# Designing a nanobody against a Listeria HEAT repeat

How does a binder grip a surface where oily side chains lie beside acidic ones? This site, on a HEAT repeat from Listeria fleischmannii, is mostly helical. Its isoleucines, prolines and aromatic rings offer surface to bury, while its glutamates and aspartates are costly to strip of water.

Target sequence: MLFRRKSFRSSRSRVSRGLNESDELVRIAAIEIIQEQKDLRQLTKIMELLKNDENELVRCFAGEAIGVLSENLIEFLEERIPFEVDSLALVGIYSSLYKLGRKEYLIPLLTLLKDDYHIMVIRTIIALKEILSLENQDLIFEAITRLKSQDLPVSINDALARCFPENHA

Starting nanobody: EVQLVESGGGLVQPGGSLRLSCAASDYISNTVYTGWYRQAPGKGREFVAAIFGGGSTNYADSVKGRFTISRDNSKNTVYLQMNSLRAEDTAVYYCAAQYIYSPGKRYWGQGTQVTVSS

Backbone model:
Amino acid sequence: MLFRRKSFRSSRSRVSRGLNESDELVRIAAIEIIQEQKDLRQLTKIMELLKNDENELVRCFAGEAIGVLSENLIEFLEERIPFEVDSLALVGIYSSLYKLGRKEYLIPLLTLLKDDYHIMVIRTIIALKEILSLENQDLIFEAITRLKSQDLPVSINDALARCFPENHA
Amino acid sequence: EVQLVESGGGLVQPGGSLRLSCAASDYISNTVYTGWYRQAPGKGREFVAAIFGGGSTNYADSVKGRFTISRDNSKNTVYLQMNSLRAEDTAVYYCAAQYIYSPGKRYWGQGTQVTVSS
Repeated sequence: MLFRRKSFRSSRSRVSRGLNESDELVRIAAIEIIQEQKDLRQLTKIMELLKNDENELVRCFAGEAIGVLSENLIEFLEERIPFEVDSLALVGIYSSLYKLGRKEYLIPLLTLLKDDYHIMVIRTIIALKEILSLENQDLIFEAITRLKSQDLPVSINDALARCFPENHA
Repeated sequence: EVQLVESGGGLVQPGGSLRLSCAASDYISNTVYTGWYRQAPGKGREFVAAIFGGGSTNYADSVKGRFTISRDNSKNTVYLQMNSLRAEDTAVYYCAAQYIYSPGKRYWGQGTQVTVSS
């Protein structure tokens, strides 16, 4: 009992401290653990990261996590859009708004596949795979097929092969 | 490309009102958001207000209750009604828009000066 309590509390403290580390990869890993475990107690800290983290990829992961961790933060996610200038955070914000029922954000998300910023395209491919459903598959597959027809960098082709390994017509 | 043109700025006394307009060359019904930003002398550009495609609105804390953003899709125009103006509202006001079919771009107007002075 006591030993298990210490181990459990220490693990959560380590994850929570990871959210404050100077290395953005450590902050991202912490967000991913919190999302995977659906640890709702960390939601306020995740929201703070979306608002204030200096790193756009951290903000992307924070935005994605909100759509998994909460059902009622649509207004909060929308309010962040005017503060993001062609940033990775928009991938996380749009995908989460879509997951929360705001289906009109699918088109802006799909539009990010056309971005010159290769990491934006890669994050968008991943987000589209995560939200793929019978309702949206025709539109997503059309966009993915169009992207696959282009001469693409290896990194984008690798993401496509991982997320959409088959031809969709 | 998309052009945004602001108008309605001017000189006004504290406590007065102004209405800014932003006319767009492309349909504002096709935006993720249209909004207003401002830049005071010696400061960075800051967010003021936004209206989203679905009609929801967001305001900076410093203007809540005094400013109202609205749009008229038939006139392709977004408005900022500014009431109870204060000296600290003095700035160049910029219209901005993000279109749903533009890959990640934010378009800016040239700005309109608002001066609140007694």

All structures and binding changes here come from computational modelling, not measurement. Numbering runs sequentially along each chain, rather than by an antibody scheme. Substitutions are always in the binder, and each round is compared with the current lead.

## Round 1

Problem: Would I28->T + P103->S tighten or loosen the grip on the target?

Solution: Tighten it, the model predicts. In CDR3, P103 rests against target T111, whereas serine hydrogen-bonds to that residue's backbone, something proline cannot do. Position 28 in CDR1 makes no lasting contact before or after. The new bond is a plausible cause, though neither substitution is tested alone. Both carry forward.

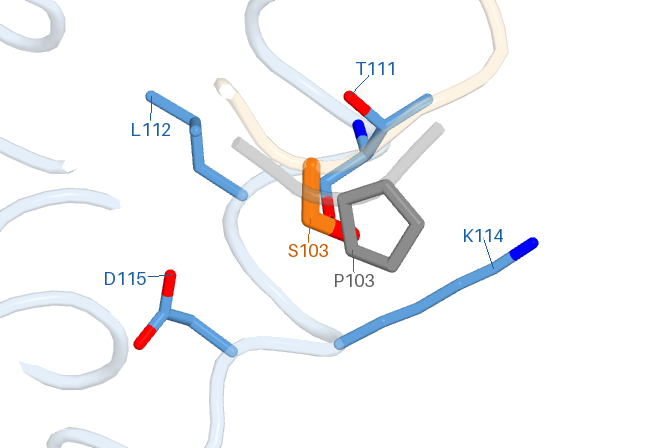
P103->S near target T111 and L112, with the old side chain gray, the new one orange and target residues blue. Dashes in these pictures mark polar contacts in a single prediction; the description keeps to bonds found in a majority of the models.

## Round 2

Problem: Would V32->M + I100->W make the binder better?

Solution: Probably not; predicted binding is far worse. V32 in CDR1 sits against target I81 and P108, and I100 in CDR3 also meets P108. The variant has no reliable placement, so its contacts are unknown. Both replacements are hydrophobic but larger, and may fit this patch poorly. The lead stays.

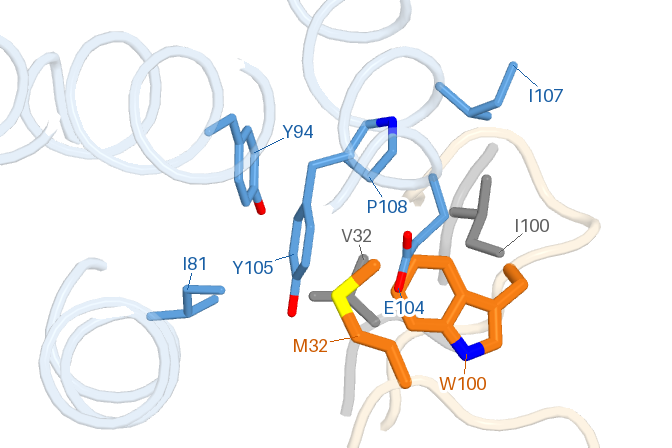
V32->M + I100->W near target I81, I107 and P108.

## Round 3

Problem: Can you tell whether V32->I + Q98->G + R106->N improves or worsens binding?

Solution: Worsens it greatly, by prediction. In the lead, V32 touches target I81 and P108. In CDR3, Q98 hydrogen-bonds to target Y94, and R106 bonds to the backbone of target P82 while lying against V85. Glycine has no side chain and asparagine lacks arginine's reach, so both bonds may be lost. No dependable complex emerges to check this, and the set is dropped.

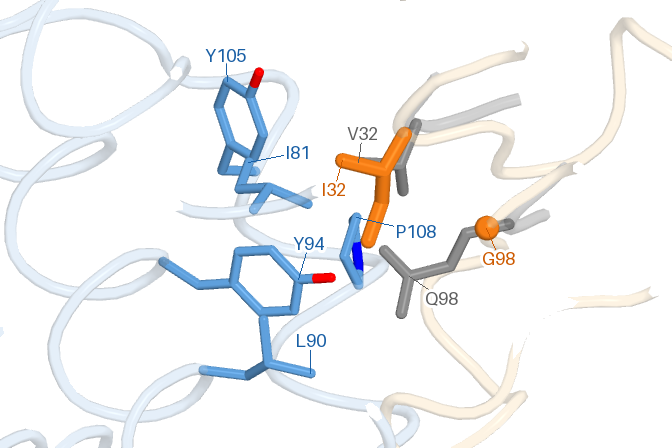
V32->I + Q98->G laid onto the earlier design's pose, near target I81, Y94 and P108.

## Round 4

Problem: Is Y33->E + G104->Q + K105->P tolerated without loss of affinity?

Solution: No, much of the predicted affinity is lost. Y33 in CDR1 covers target I81 and P82, while G104 and K105 in CDR3 only graze the area around target D86. The variant's position is uncertain. Glutamate may put a charge against nonpolar surface, and losing glycine while adding proline could reshape CDR3. None is kept.

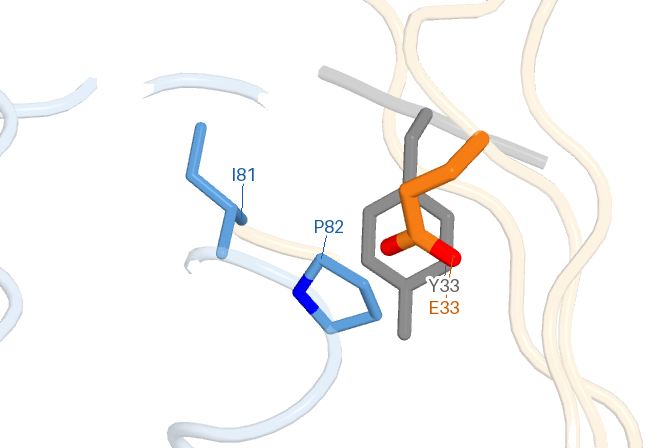
Y33->E beside target I81 and P82.

## Round 5

Problem: Would V32->Y + G104->R tighten or loosen the grip?

Solution: Loosen it sharply, in the model. V32 fits against target I81 and P108, and G104 skims target V85, D86, L90 and L112. Both small residues become large ones, so crowding is a reasonable guess, but there is no trustworthy structure to locate a clash. The lead is unchanged.

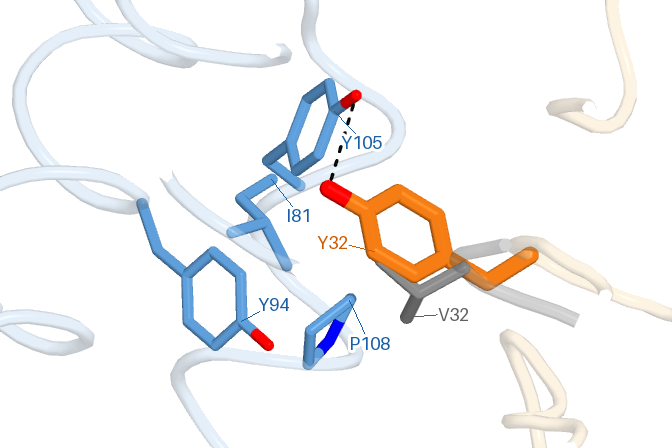
V32->Y near target I81, Y94 and P108.

## Round 6

Problem: Would R106->F make the binder better?

Solution: Probably not; it looks far worse in the model, which cannot place it convincingly. Phenylalanine could in principle cover target V85, but its ring cannot replace arginine's hydrogen bond to the backbone of target P82. This lone substitution shows that the position matters, probably in part through that bond. R106 stays.

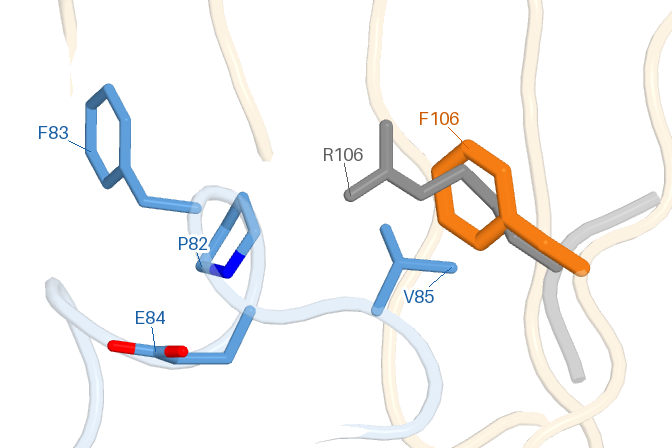
R106->F laid onto the earlier design's pose, near target P82 and V85.

## Round 7

Problem: Does N58->L + I100->R + R106->I improve or worsen binding?

Solution: Worsens it, by a wide computed margin. In the lead, N58 in CDR2 touches target E79, I100 meets target P108, and R106 bonds to target P82. The variant finds no clear binding mode and is discarded. Losing R106 is a suspect after round 6, though a charge at position 100 could also hurt.

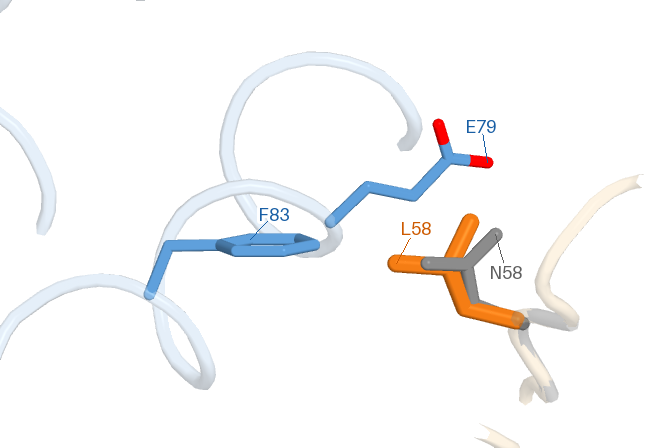
N58->L laid onto the earlier design's pose, near target E79 and F83.

## Round 8

Problem: Is G54->D + Y101->N tolerated without loss of affinity?

Solution: No, modelled affinity falls steeply. G54 in CDR2 only brushes target R102, and Y101 in CDR3 hardly reaches target T111 in the current lead. These faint contacts do not explain the loss, and the variant yields no reliable new ones. The lead stands.

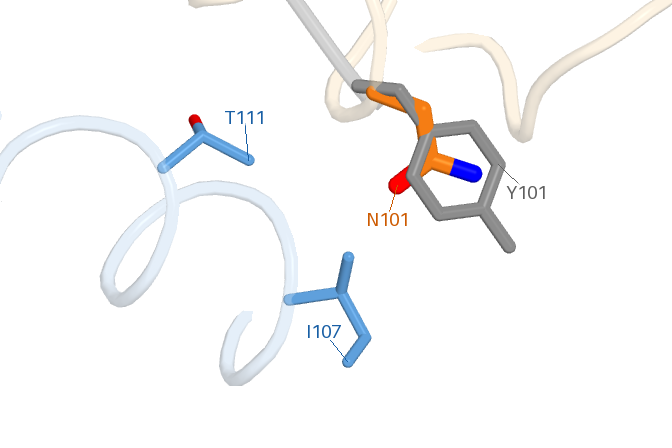
Y101->N laid onto the earlier design's pose, near target I107 and T111.

## Round 9

Problem: Would G54->T + S103->M tighten or loosen the grip?

Solution: Loosen it considerably, the model predicts, leaving no settled pose. Methionine lacks the hydroxyl that suits S103 to bonding with the backbone of target T111. G54, at the fringe by target R102, is again replaced, so CDR2 may need glycine's backbone freedom. The two explanations cannot be separated, and neither substitution is kept.

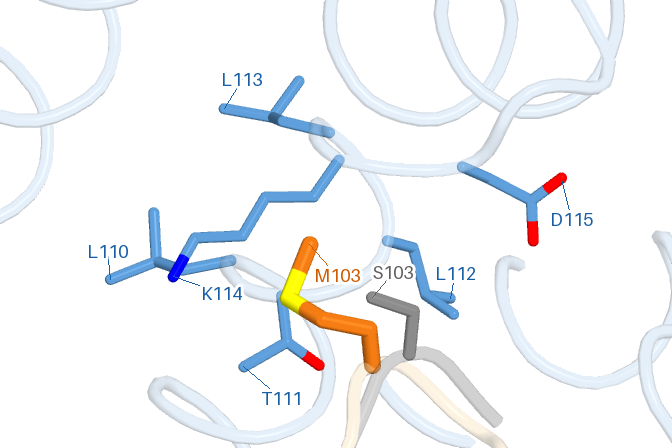
S103->M laid onto the earlier design's pose, near target T111 and L112.

## Round 10

Problem: Would V32->I + N58->F + Q98->G make the binder better?

Solution: Probably, yes; predicted binding improves. I32, one carbon larger than valine, keeps target I81 and P108 and also reaches Y94. Where N58 meets only target E79, F58 spreads across E75, E78 and E79, plausibly using the glutamates' nonpolar stems. G98 gives up the hydrogen bond to target Y94, but the backbone of binder S103 now makes one.

Round 3 shares V32->I + Q98->G, so the different result points to keeping R106, adding F58, or both. All three substitutions join the current lead.

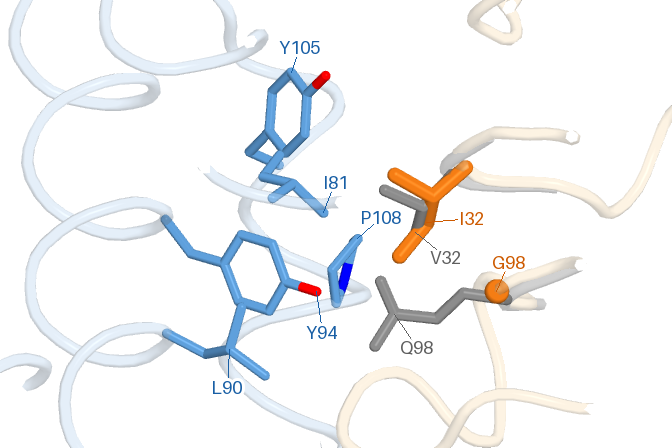
V32->I + Q98->G near target I81, Y94 and P108.

## Round 11

Problem: Can you tell whether I32->V + T34->M + S103->P improves or worsens binding?

Solution: Worsens it badly, in the prediction, and no credible complex forms. Valine may fall short of target Y94, which I32 reaches. S103 now touches and hydrogen-bonds to target Y94 and P108, whereas proline has neither a hydroxyl nor a backbone NH. Still, both reversions restore starting residues, so the change at T34, a CDR1 residue with no stable target contact, may also matter. The lead holds.

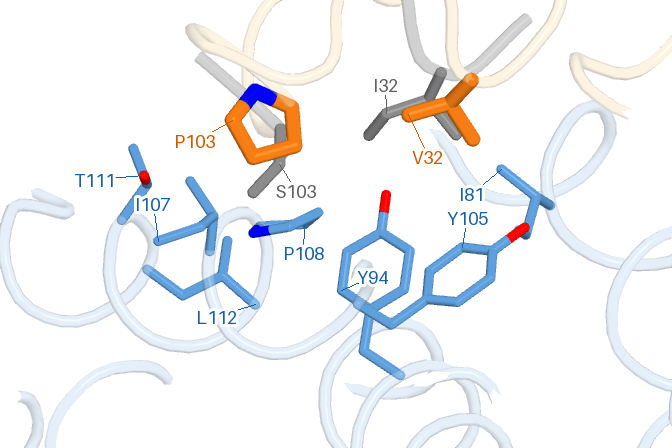
I32->V + S103->P near target I81, Y94 and P108.

## Round 12

Problem: Is G104->W + R106->H tolerated without loss of affinity?

Solution: No, a large loss is predicted. G104 now shares a backbone-to-backbone hydrogen bond with target D86, a close approach that tryptophan could obstruct. Histidine may be too short to replace R106 at target P82 and V85. Without a firm pose, both remain inferences. The pair is set aside.

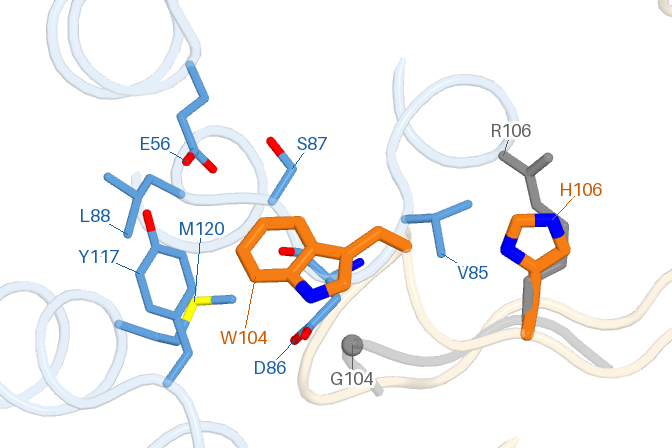
G104->W + R106->H laid onto the earlier design's pose, near target V85 and D86.

## Round 13

Problem: Would Y33->R + S56->D + S102->F tighten or loosen the grip?

Solution: Loosen it a great deal, by computation. Arginine removes the ring covering target I81 and P82. S56 in CDR2 hydrogen-bonds to target E78, which would probably repel aspartate. S102 in CDR3 has only a glancing contact with target T111. The variant's placement is too uncertain to apportion blame, and the lead remains.

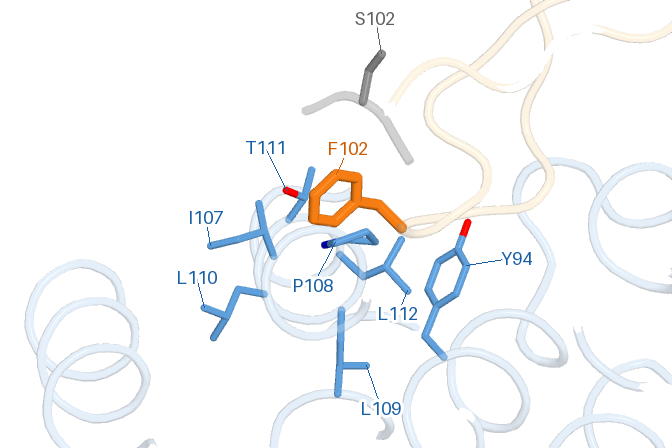
S102->F laid onto the earlier design's pose, near target P108 and T111.

## Round 14

Problem: Would Y101->R make the binder better?

Solution: Probably, yes; modelled binding improves. Y101 lies against target I107 in the current lead, and arginine does the same, so the contacts do not explain the gain. Its long stem may preserve the packing while its charge suits a generally acidic site, although no salt bridge appears. R101 carries forward.

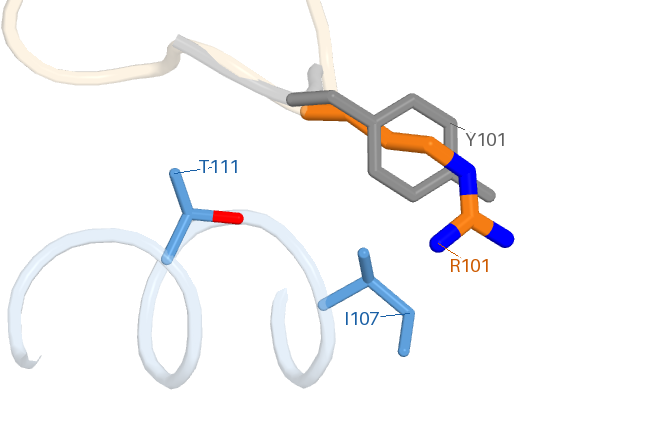
Y101->R beside target I107 and T111.

## Round 15

Problem: Does Y33->V improve or worsen binding?

Solution: Worsens it severely, the model predicts, with no well-defined complex. Valine is nonpolar but much smaller than the tyrosine spanning target I81 and P82. Tested alone, this substitution suggests that hydrophobicity is not enough and that the ring's breadth matters. Y33 stays.

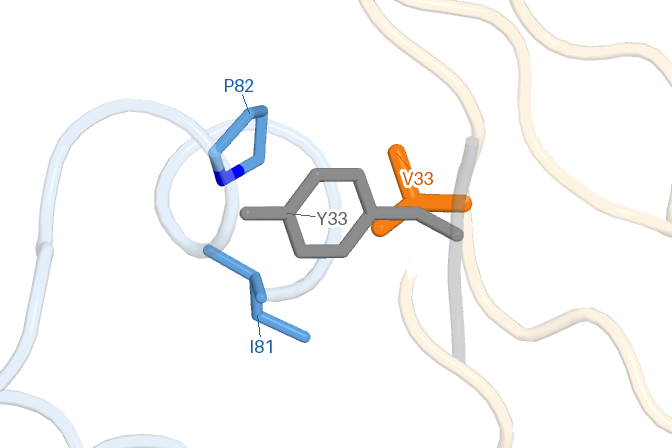
Y33->V beside target I81 and P82.

## What the target wants

The best design is the lead from round 14, carrying I28->T + V32->I + N58->F + Q98->G + Y101->R + P103->S. It is predicted to bind far better than the start, with a confidently modelled interface.

Final sequence: EVQLVESGGGLVQPGGSLRLSCAASDYTSNTIYTGWYRQAPGKGREFVAAIFGGGSTFYADSVKGRFTISRDNSKNTVYLQMNSLRAEDTAVYYCAAGYIRSSGKRYWGQGTQVTVSS

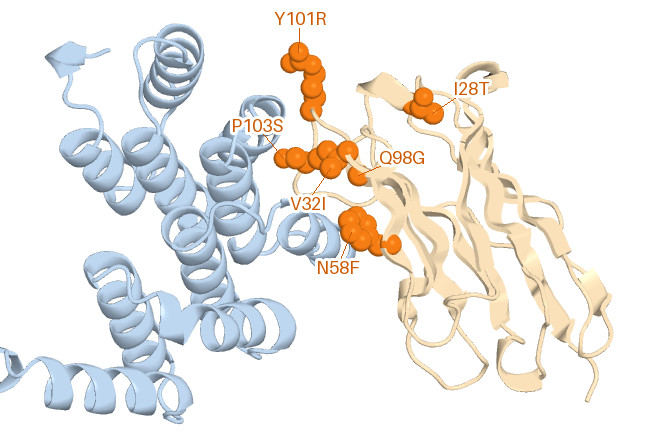
The final complex, with the target pale blue, the binder pale orange and side chains that differ from the start as orange spheres.

The predictions favor aromatic cover over target I81, P82 and F83, supplied by binder Y33, F47 and F52, with binder Y37 and R106 hydrogen-bonding to the P82 backbone. Single substitutions support tyrosine at 33 and arginine at both 101 and 106.

Evidence elsewhere comes from grouped substitutions. It favors isoleucines at binder 32 and 100 around target P108, a ring at binder 58 across the target's glutamates, and small residues at binder 98, 103 and 104, which may let the CDR3 backbone reach target Y94 and D86.

The predictions argue against giving up binder Y33 or R106. More tentatively, they disfavor large side chains at binder 32, 100, 103 and 104, replacing binder G54, and placing an acid opposite target E78.